The target is a DUF5067 domain-containing protein from Limosilactobacillus.

Target sequence: MTKVSFYNGLTADDKKLIVFDYEITNKTNKQIDAIAGWQAVFKAYQSNPNTAGELTVGALPADTSEQILNDQTQTIKKGGTVHCRAAYELASDTKNVTLKAYKGDGGRYLGKHVYKIGTFQDQEFDVGVN

Starting antibody Fv: VH: QVQLQESGPGLVAPSQSLSITCTVSGFSLTSHGVNWVRQPPGKGLEWLGMITRFGYTAYNSALKSRLSISKDNSKSQVFLKMNSLHTDDTARYYCARLENSGLYYWGQGTTVTVSS VL: DIVLTQSPASLSASVGETVTITCRASGNVLNLMAWYQQKQGKSPQLLVYYADNLEDGVPSRFSGSGSGTQYSLKINSLQPDDFGSYYCQHNYARFTFGGGTKLEIK

Co-folded model of the target and the binder:
């Protein structure tokens, strides 16, 4: 299951992000790097009349849990499942984000999903942290 | 232009708390966050933590039980507090701000010595 | 946290040589790697961001490269002004610095 969120101001570099929360399960006898697995399959885009519109990978938001941070950087054993995050810097606050899937790095196009820009996690700021 | 300047106590006794202030100018703390980095004498750089423009914090996991970062947007000040000091907390402490996913803007740093 | 292992810890080279400093991450940092130069008694200075983007004003003899868990800083045609310490740093998830490389000019 993939959950999609939009962040503003919760990153180390203050970028606006689209963030994907997902699970990955290693069903193989090989070592799997969860981050490399996502990056080999998925690329994110926003429409741009001048370029291909591929989005830059972004830093993880400040609210990312210790378990996600620790688990996604580990090699996944056969039968293991980890929760992971992938973040991308938005080029536009308003245009849809297209997530395209490929059969491995450089492989056959498998399809896409289009996400409308949702509510950013930069709601009216709670002064309790000031 | 963008500037950061650290101000700290110089000498602190072990087991006490450290408080350092980072005063910024040339930008608003509502538009950019601030990072804290320290460097023990003769050793490398160590990231301590950060506070975002909206006040969320993240910390070096090895130190997070002793660290607190806060800010006052109206005074353009960011505060670092570290409890339960040890002599190996002796270091130069820097505040720094990201630009393009790198720490481009640095203060000059302030030296804190932890000694009885 | 992701650990960055920097190699070598110290390096001596002659003016005009090409040197390479490496940084190995314990997990994938997705090219969110920066490189810094630090002169004795000074604050660090950003050289490279996003693994291979050279900061404005940095001489073109510096270059960064790498992906995944392996990154490098290369200095072509070493100059006397290049003496100092070099650090890698990722900002993908909870920032971490490498241990540093002290570059001495013969």
């Amino acid at each position: 299951m993939t959950k999609v969120s939009f962040y503003n101001g919760l990153t180390a570099d203050d970028k606006k992000l689209i963030v994907f929360d997902y699970e990955i399960t290693n069903k193989t006898n090989k070592q799997i790097d969860a981050i490399a697995g996502w990056q080999a399959v998925f690329k994110a885009y926003q429409s741009n009349p001048n370029t291909a519109g591929e989005l830059t990978v972004g830093a993880l938001p400040a609210d990312t849990s210790e378990q996600i941070l620790n688990d996604q950087t580990q090699t996944i054993k056969k039968g293991g499942t980890v929760h992971c995050r992938a973040a991308y810097e938005l080029a536009s606050d308003t245009k849809n984000v297209t997530l395209k899937a490929y059969k491995g790095d450089g492989g056959r196009y498998l399809g896409k999903h289009v996400y409308k820009i949702g509510t950013f996690q930069d709601q009216e700021f709670d002064v309790g942290v000031n | 232009q963008v500037q950061l300047q650290e101000s700290g106590p110089g000498l602190v006794a072990p087991s006490q708390s450290l408080s350092i202030t980072c005063t910024v100018s040339g930008f608003s703390l509502t538009s950019h966050g601030v990072n804290w980095v320290r460097q023990p004498p003769g050793k490398g750089l160590e990231w301590l933590g950060m506070i975002t423009r909206f006040g969320y914090t993240a910390y070096n996991s090895a130190l997070k039980s002793r660290l607190s970062i806060s800010k006052d947007n109206s005074k353009s000040q960011v505060f670092l507090k570290m409890n339960s000091l040890h002599t190996d907390d002796t270091a130069r402490y820097y505040c720094a701000r990201l630009e393009n996913s790198g720490l481009y803007y640095w203060g000059q740093g302030t030296t804190v010595t932890v000694s009885s | 946290d992701i650990v960055l292992t920097q190699s070598p810890a110290s390096l001596s080279a002659s003016v005009g040589e090409t040197v390479t400093i490496t940084c190995r991450a314990s997990g994938n940092v997705l090219n969110l790697m920066a490189w810094y130069q630090q002169k004795q008694g000074k604050s660090p200075q950003l050289l490279v961001y996003y693994a291979d983007n050279l900061e404005d004003g940095v001489p073109s003899r510096f270059s960064g490269s790498g992906s995944g868990t392996q990154y490098s800083l290369k200095i072509n045609s070493l100059q006397p002004d290049d003496f100092g310490s070099y650090y890698c740093q990722h900002n993908y998830a909870r920032f971490t610095f490498g241990g540093g490389t002290k570059l001495e000019i013969k």

All structures and binding changes here come from a model's predictions, not from measurements.

The first variant makes the replacements L:L32F and L:Y92H (H: and L: mark the antibody's heavy and light chains, each numbered sequentially; target residues have no prefix). L:L32 grazes V57, G58 and A59, while L:Y92 rests on L60 and hydrogen-bonds to its backbone and to Q72. Computed binding holds steady, so the starting design remains the parent, the design to beat. The phenylalanine packs more closely, but the Q72 bond and nearby contacts disappear, perhaps cancelling the gain.

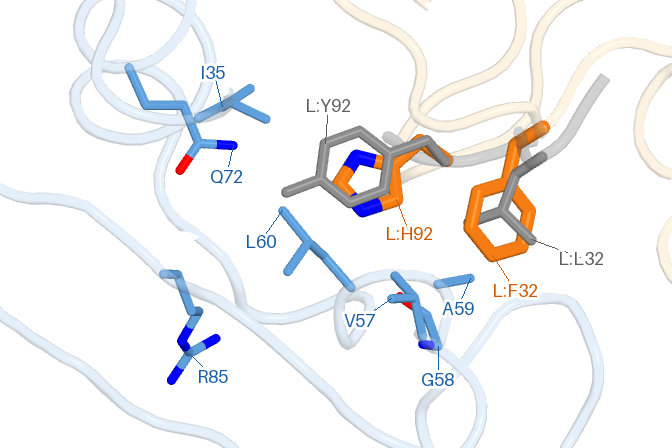
L:Y92H and L:L32F beside V57 through L60 and Q72, with old side chains gray, new ones orange and target residues blue. In every panel, a dashed line is a polar contact in that particular model; the text counts only contacts that most of the models share.

Next come H:S101Y and L:Y92W. H:S101 only brushes D13 and E89, and L:Y92 holds L60 and Q72. Computed binding is about the same, and the parent stays. The new tyrosine hydrogen-bonds to E89 and the tryptophan reaches I35, but the pose shifts, apparently trading some contacts for others.

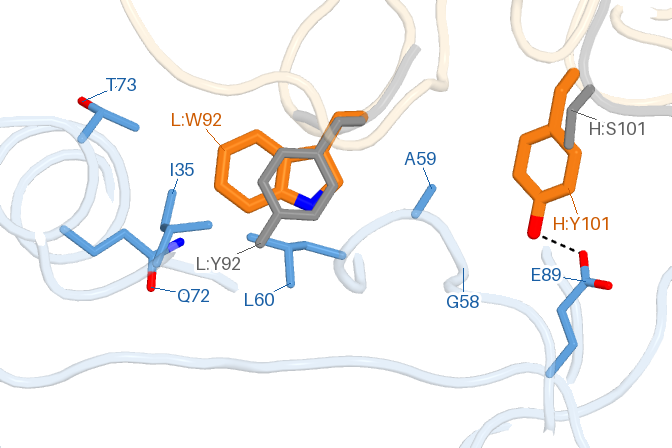
L:Y92W and H:S101Y with I35, A59, L60, Q72 and E89.

L:Y50V and L:R94N replace a tyrosine lying against T56 and an arginine that salt-bridges to E66 and touches L69. Computed binding goes down. Neither shorter side chain keeps a stable contact, and either the lost packing or the lost charge pair could be responsible.

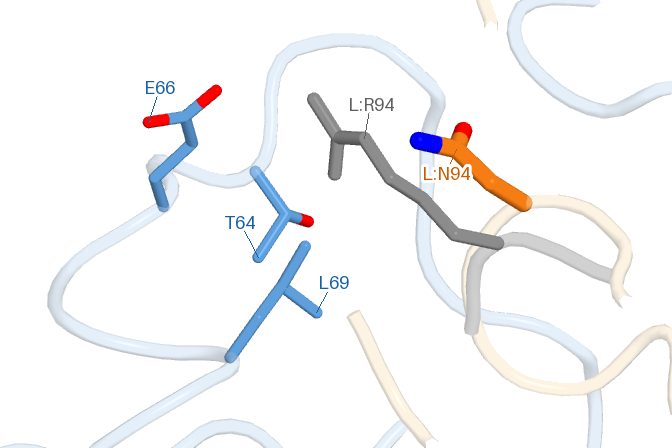
L:R94N with T64, E66 and L69.

In CDR-H2, H:R53K and H:F54I alter an arginine hydrogen-bonded to N8 and a phenylalanine touching N8, G9 and D122. Computed binding goes up, and this variant becomes the parent. The lysine keeps the N8 bond and packs against N8 and G9. The isoleucine settles among G9, L10, D122 and F125, with a backbone hydrogen bond to F125. A compact hydrophobic side chain may fit here better than a ring, though the two replacements share the credit.

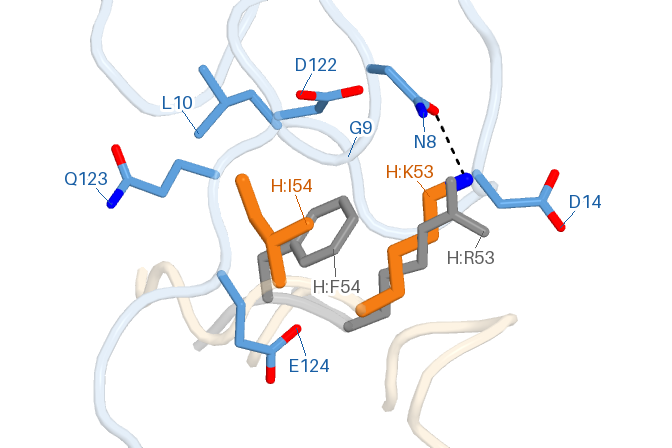
H:F54I and H:R53K with N8, G9, L10 and D122.

Another variant pairs H:T52D with L:L30Y. H:T52 hydrogen-bonds to the G9 backbone and touches L10 and T11, while L:L30 sits against I35, Q39 and V57. Computed binding goes down sharply. The model cannot place this antibody reliably, so contacts offer no explanation. Burying a charge and crowding the leucine's site are both plausible causes.

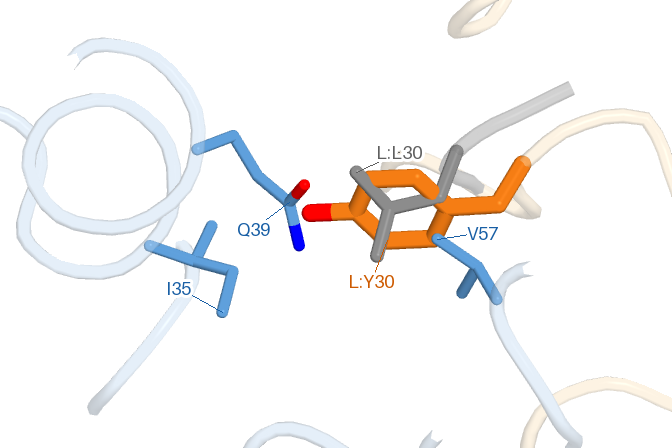
L:L30Y with I35, Q39 and V57.

H:I54W and H:L98H change the isoleucine beside L10 and F125 and a CDR-H3 leucine lying on A12 and D13. The result is a large drop in computed binding. The pose moves: the tryptophan loses G9 and F125, the histidine meets L10, and H:T52 gives up its bond to G9. The rings may be too bulky for the parent's arrangement.

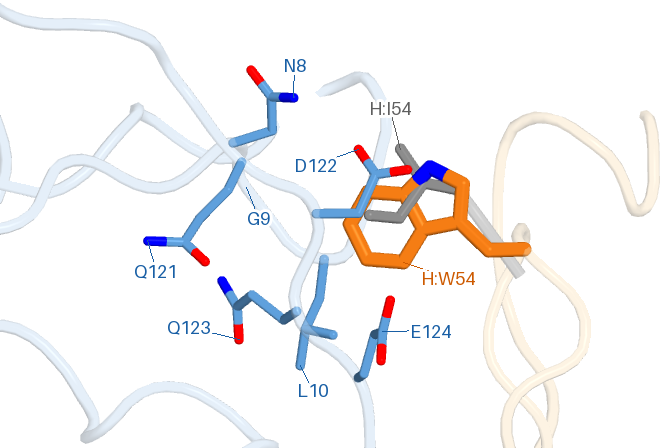
H:I54W with N8, L10, D122 and Q123.

H:G33E and H:I54N replace that same isoleucine and a glycine whose backbone bonds to that of A12. Computed binding goes down steeply. The glutamate loses the bond and merely skims L10 and T11, while the asparagine retains only D122. An acid near D13 and D14 is probably unwelcome, and a polar amide seems a poor substitute for hydrophobic packing.

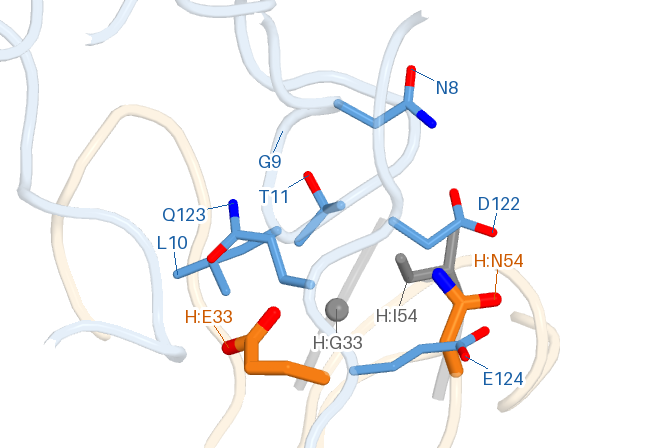
H:I54N and H:G33E with G9, L10, T11 and D122.

In CDR-H1, H:S31D and H:H32K change a serine that grazes D14 and a histidine that leans on it. Computed binding hardly moves, and neither is kept. The new residues meet D14 much as the old ones do, suggesting that this spot is tolerant or that the opposite charges offset each other.

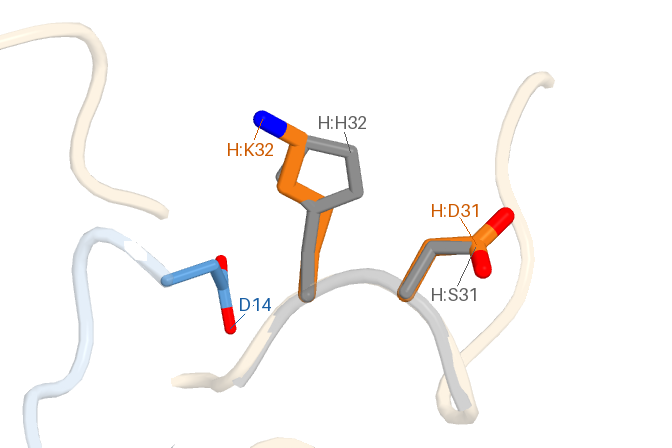
H:H32K and H:S31D with D14.

H:G33S and L:Y92Q revisit the glycine bonded to A12 and the tyrosine holding L60 and Q72. Computed binding goes up, and both replacements pass into the parent. The serine hydrogen-bonds to D14 through both backbone and side chain, as suits a small hydroxyl-bearing residue facing a carboxylate. The glutamine releases Q72 but still bonds to the L60 backbone. Beside it, L:A93 gains L60 and L69, and L:R94 bonds to the A62 backbone. Either site could supply the benefit.

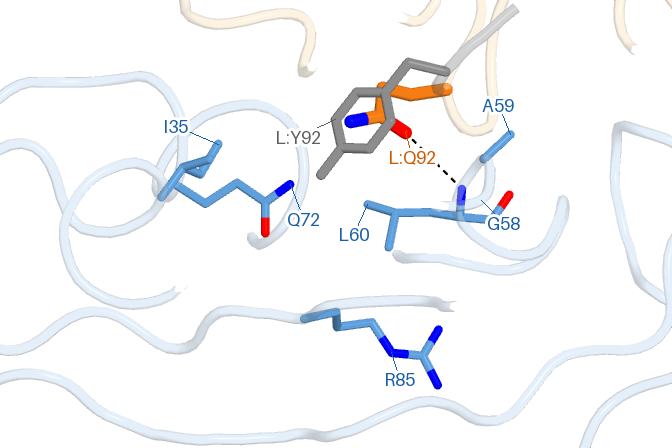
L:Y92Q with I35, A59, L60 and Q72.

L:N91R and L:Q92Y replace an asparagine in faint contact with D13 and A59 and the glutamine on L60. With computed binding essentially unchanged, the parent stands. The arginine forms salt bridges to D13 and E89 and the tyrosine recovers Q72, but L:A93 loses L60 and L69. Lost packing and the cost of stripping water from charges may absorb the gain.

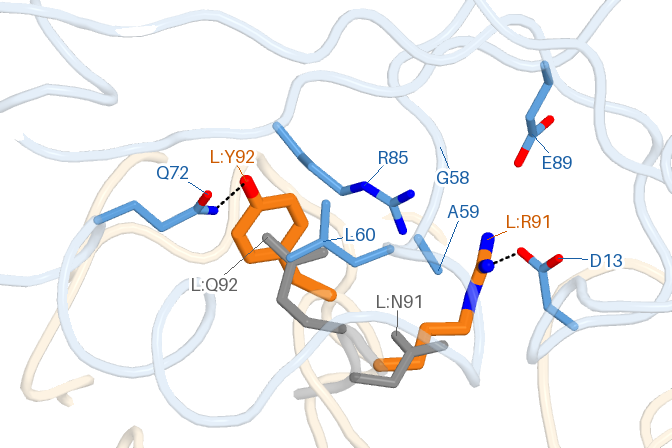
L:Q92Y and L:N91R with D13, L60, Q72 and E89.

H:G55F and L:Q92R enlarge a glycine that skims F125 and V127 and the glutamine bonded to L60. Here computed binding goes down. The phenylalanine reaches E124 and V127, and the arginine holds L60 and bonds to the R85 backbone, but L:R94 loses its A62 bond. That loss may matter, or CDR-H2 may need glycine's backbone freedom.

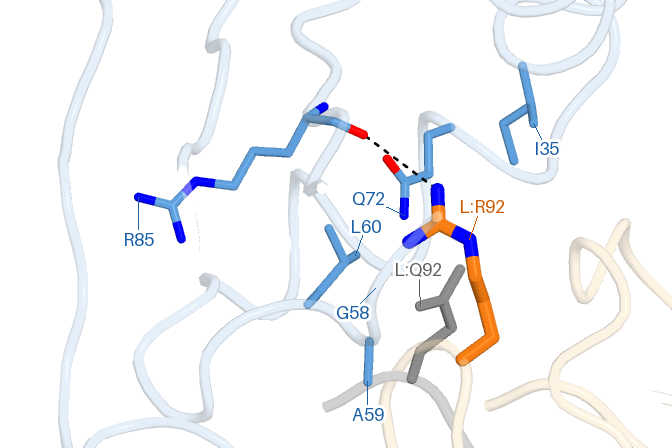
L:Q92R with L60, Q72 and R85.

H:L98A trims the leucine touching D13, while L:Q92Y again replaces the glutamine on L60. Computed binding stays level, and the parent is retained. The alanine contacts A12 and D13, and the tyrosine adds I35 and Q72. A long side chain at H:98 appears dispensable, at least in this pairing.

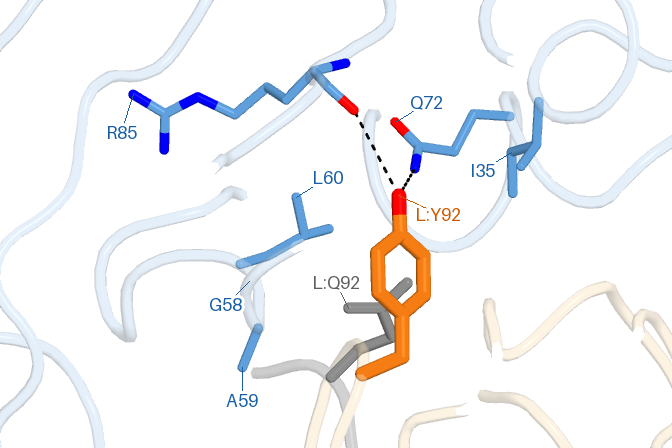
L:Q92Y with I35, L60 and Q72.

H:I54Y and H:G55L alter the isoleucine nestled among G9, L10, D122 and F125 and the glycine near F125 and V127. This sends computed binding down. The tyrosine bonds to N8 and touches G9 and D126 but leaves L10, D122 and F125, while the leucine scarcely reaches V127. Lost hydrophobic packing is a likely cause, and removing the glycine may contribute.

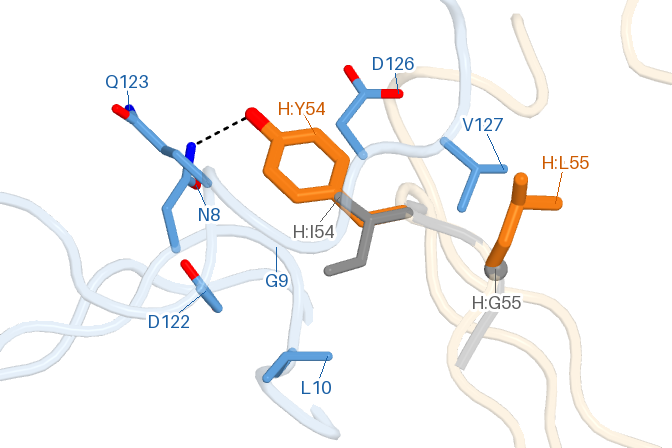
H:I54Y and H:G55L with N8, G9, L10, D122, D126 and V127.

H:Y56R and H:L98F replace a tyrosine spanning L10, A62 and D63 and the leucine on D13. Relative to the parent, computed binding goes down. The phenylalanine touches A12 and D13, and the arginine meets L10 and F125 but leaves A62 and D63. H:I54 also loses F125, and L:R94 its A62 bond, so the tyrosine may help seat both chains.

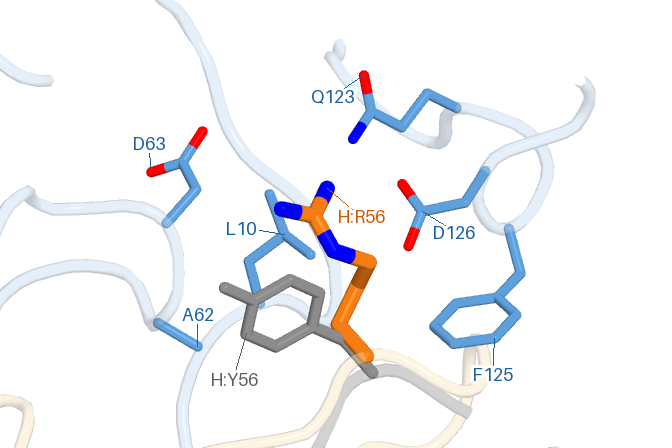
H:Y56R with L10, A62, D63 and F125.

The best design overall carries H:G33S, H:R53K, H:F54I and L:Y92Q, and its computed binding is far above that of the start.

Final sequence: VH: QVQLQESGPGLVAPSQSLSITCTVSGFSLTSHSVNWVRQPPGKGLEWLGMITKIGYTAYNSALKSRLSISKDNSKSQVFLKMNSLHTDDTARYYCARLENSGLYYWGQGTTVTVSS VL: DIVLTQSPASLSASVGETVTITCRASGNVLNLMAWYQQKQGKSPQLLVYYADNLEDGVPSRFSGSGSGTQYSLKINSLQPDDFGSYYCQHNQARFTFGGGTKLEIK

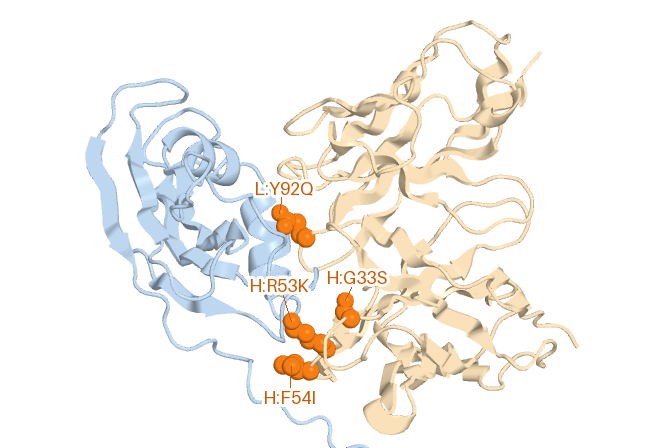
The whole final complex, with the target pale blue, the antibody pale orange and side chains that differ from the start as orange spheres.

The predictions favor a heavy chain that fits closely around the target loop from N8 to D14. That means a small hydrogen-bond donor at H:33, threonine at H:52, lysine at H:53, a compact hydrophobic residue at H:54 against L10 and F125, glycine at H:55 and tyrosine at H:56. In the light chain, they favor leucine at L:30 against I35 and V57, tyrosine at L:50 on T56, and arginine at L:94 paired with E66. Several side chains at L:92 preserve the hydrogen bond to the L60 backbone, with glutamine in the best design.

Because the replacements come in pairs, these individual preferences are inferences. With that caution, the predictions argue against acids at H:33 or H:52, rings or a polar amide at H:54, bulk at H:55, and shortening L:Y50 and L:R94 together. They also give little reward for new salt bridges or larger side chains when existing contacts are lost in exchange.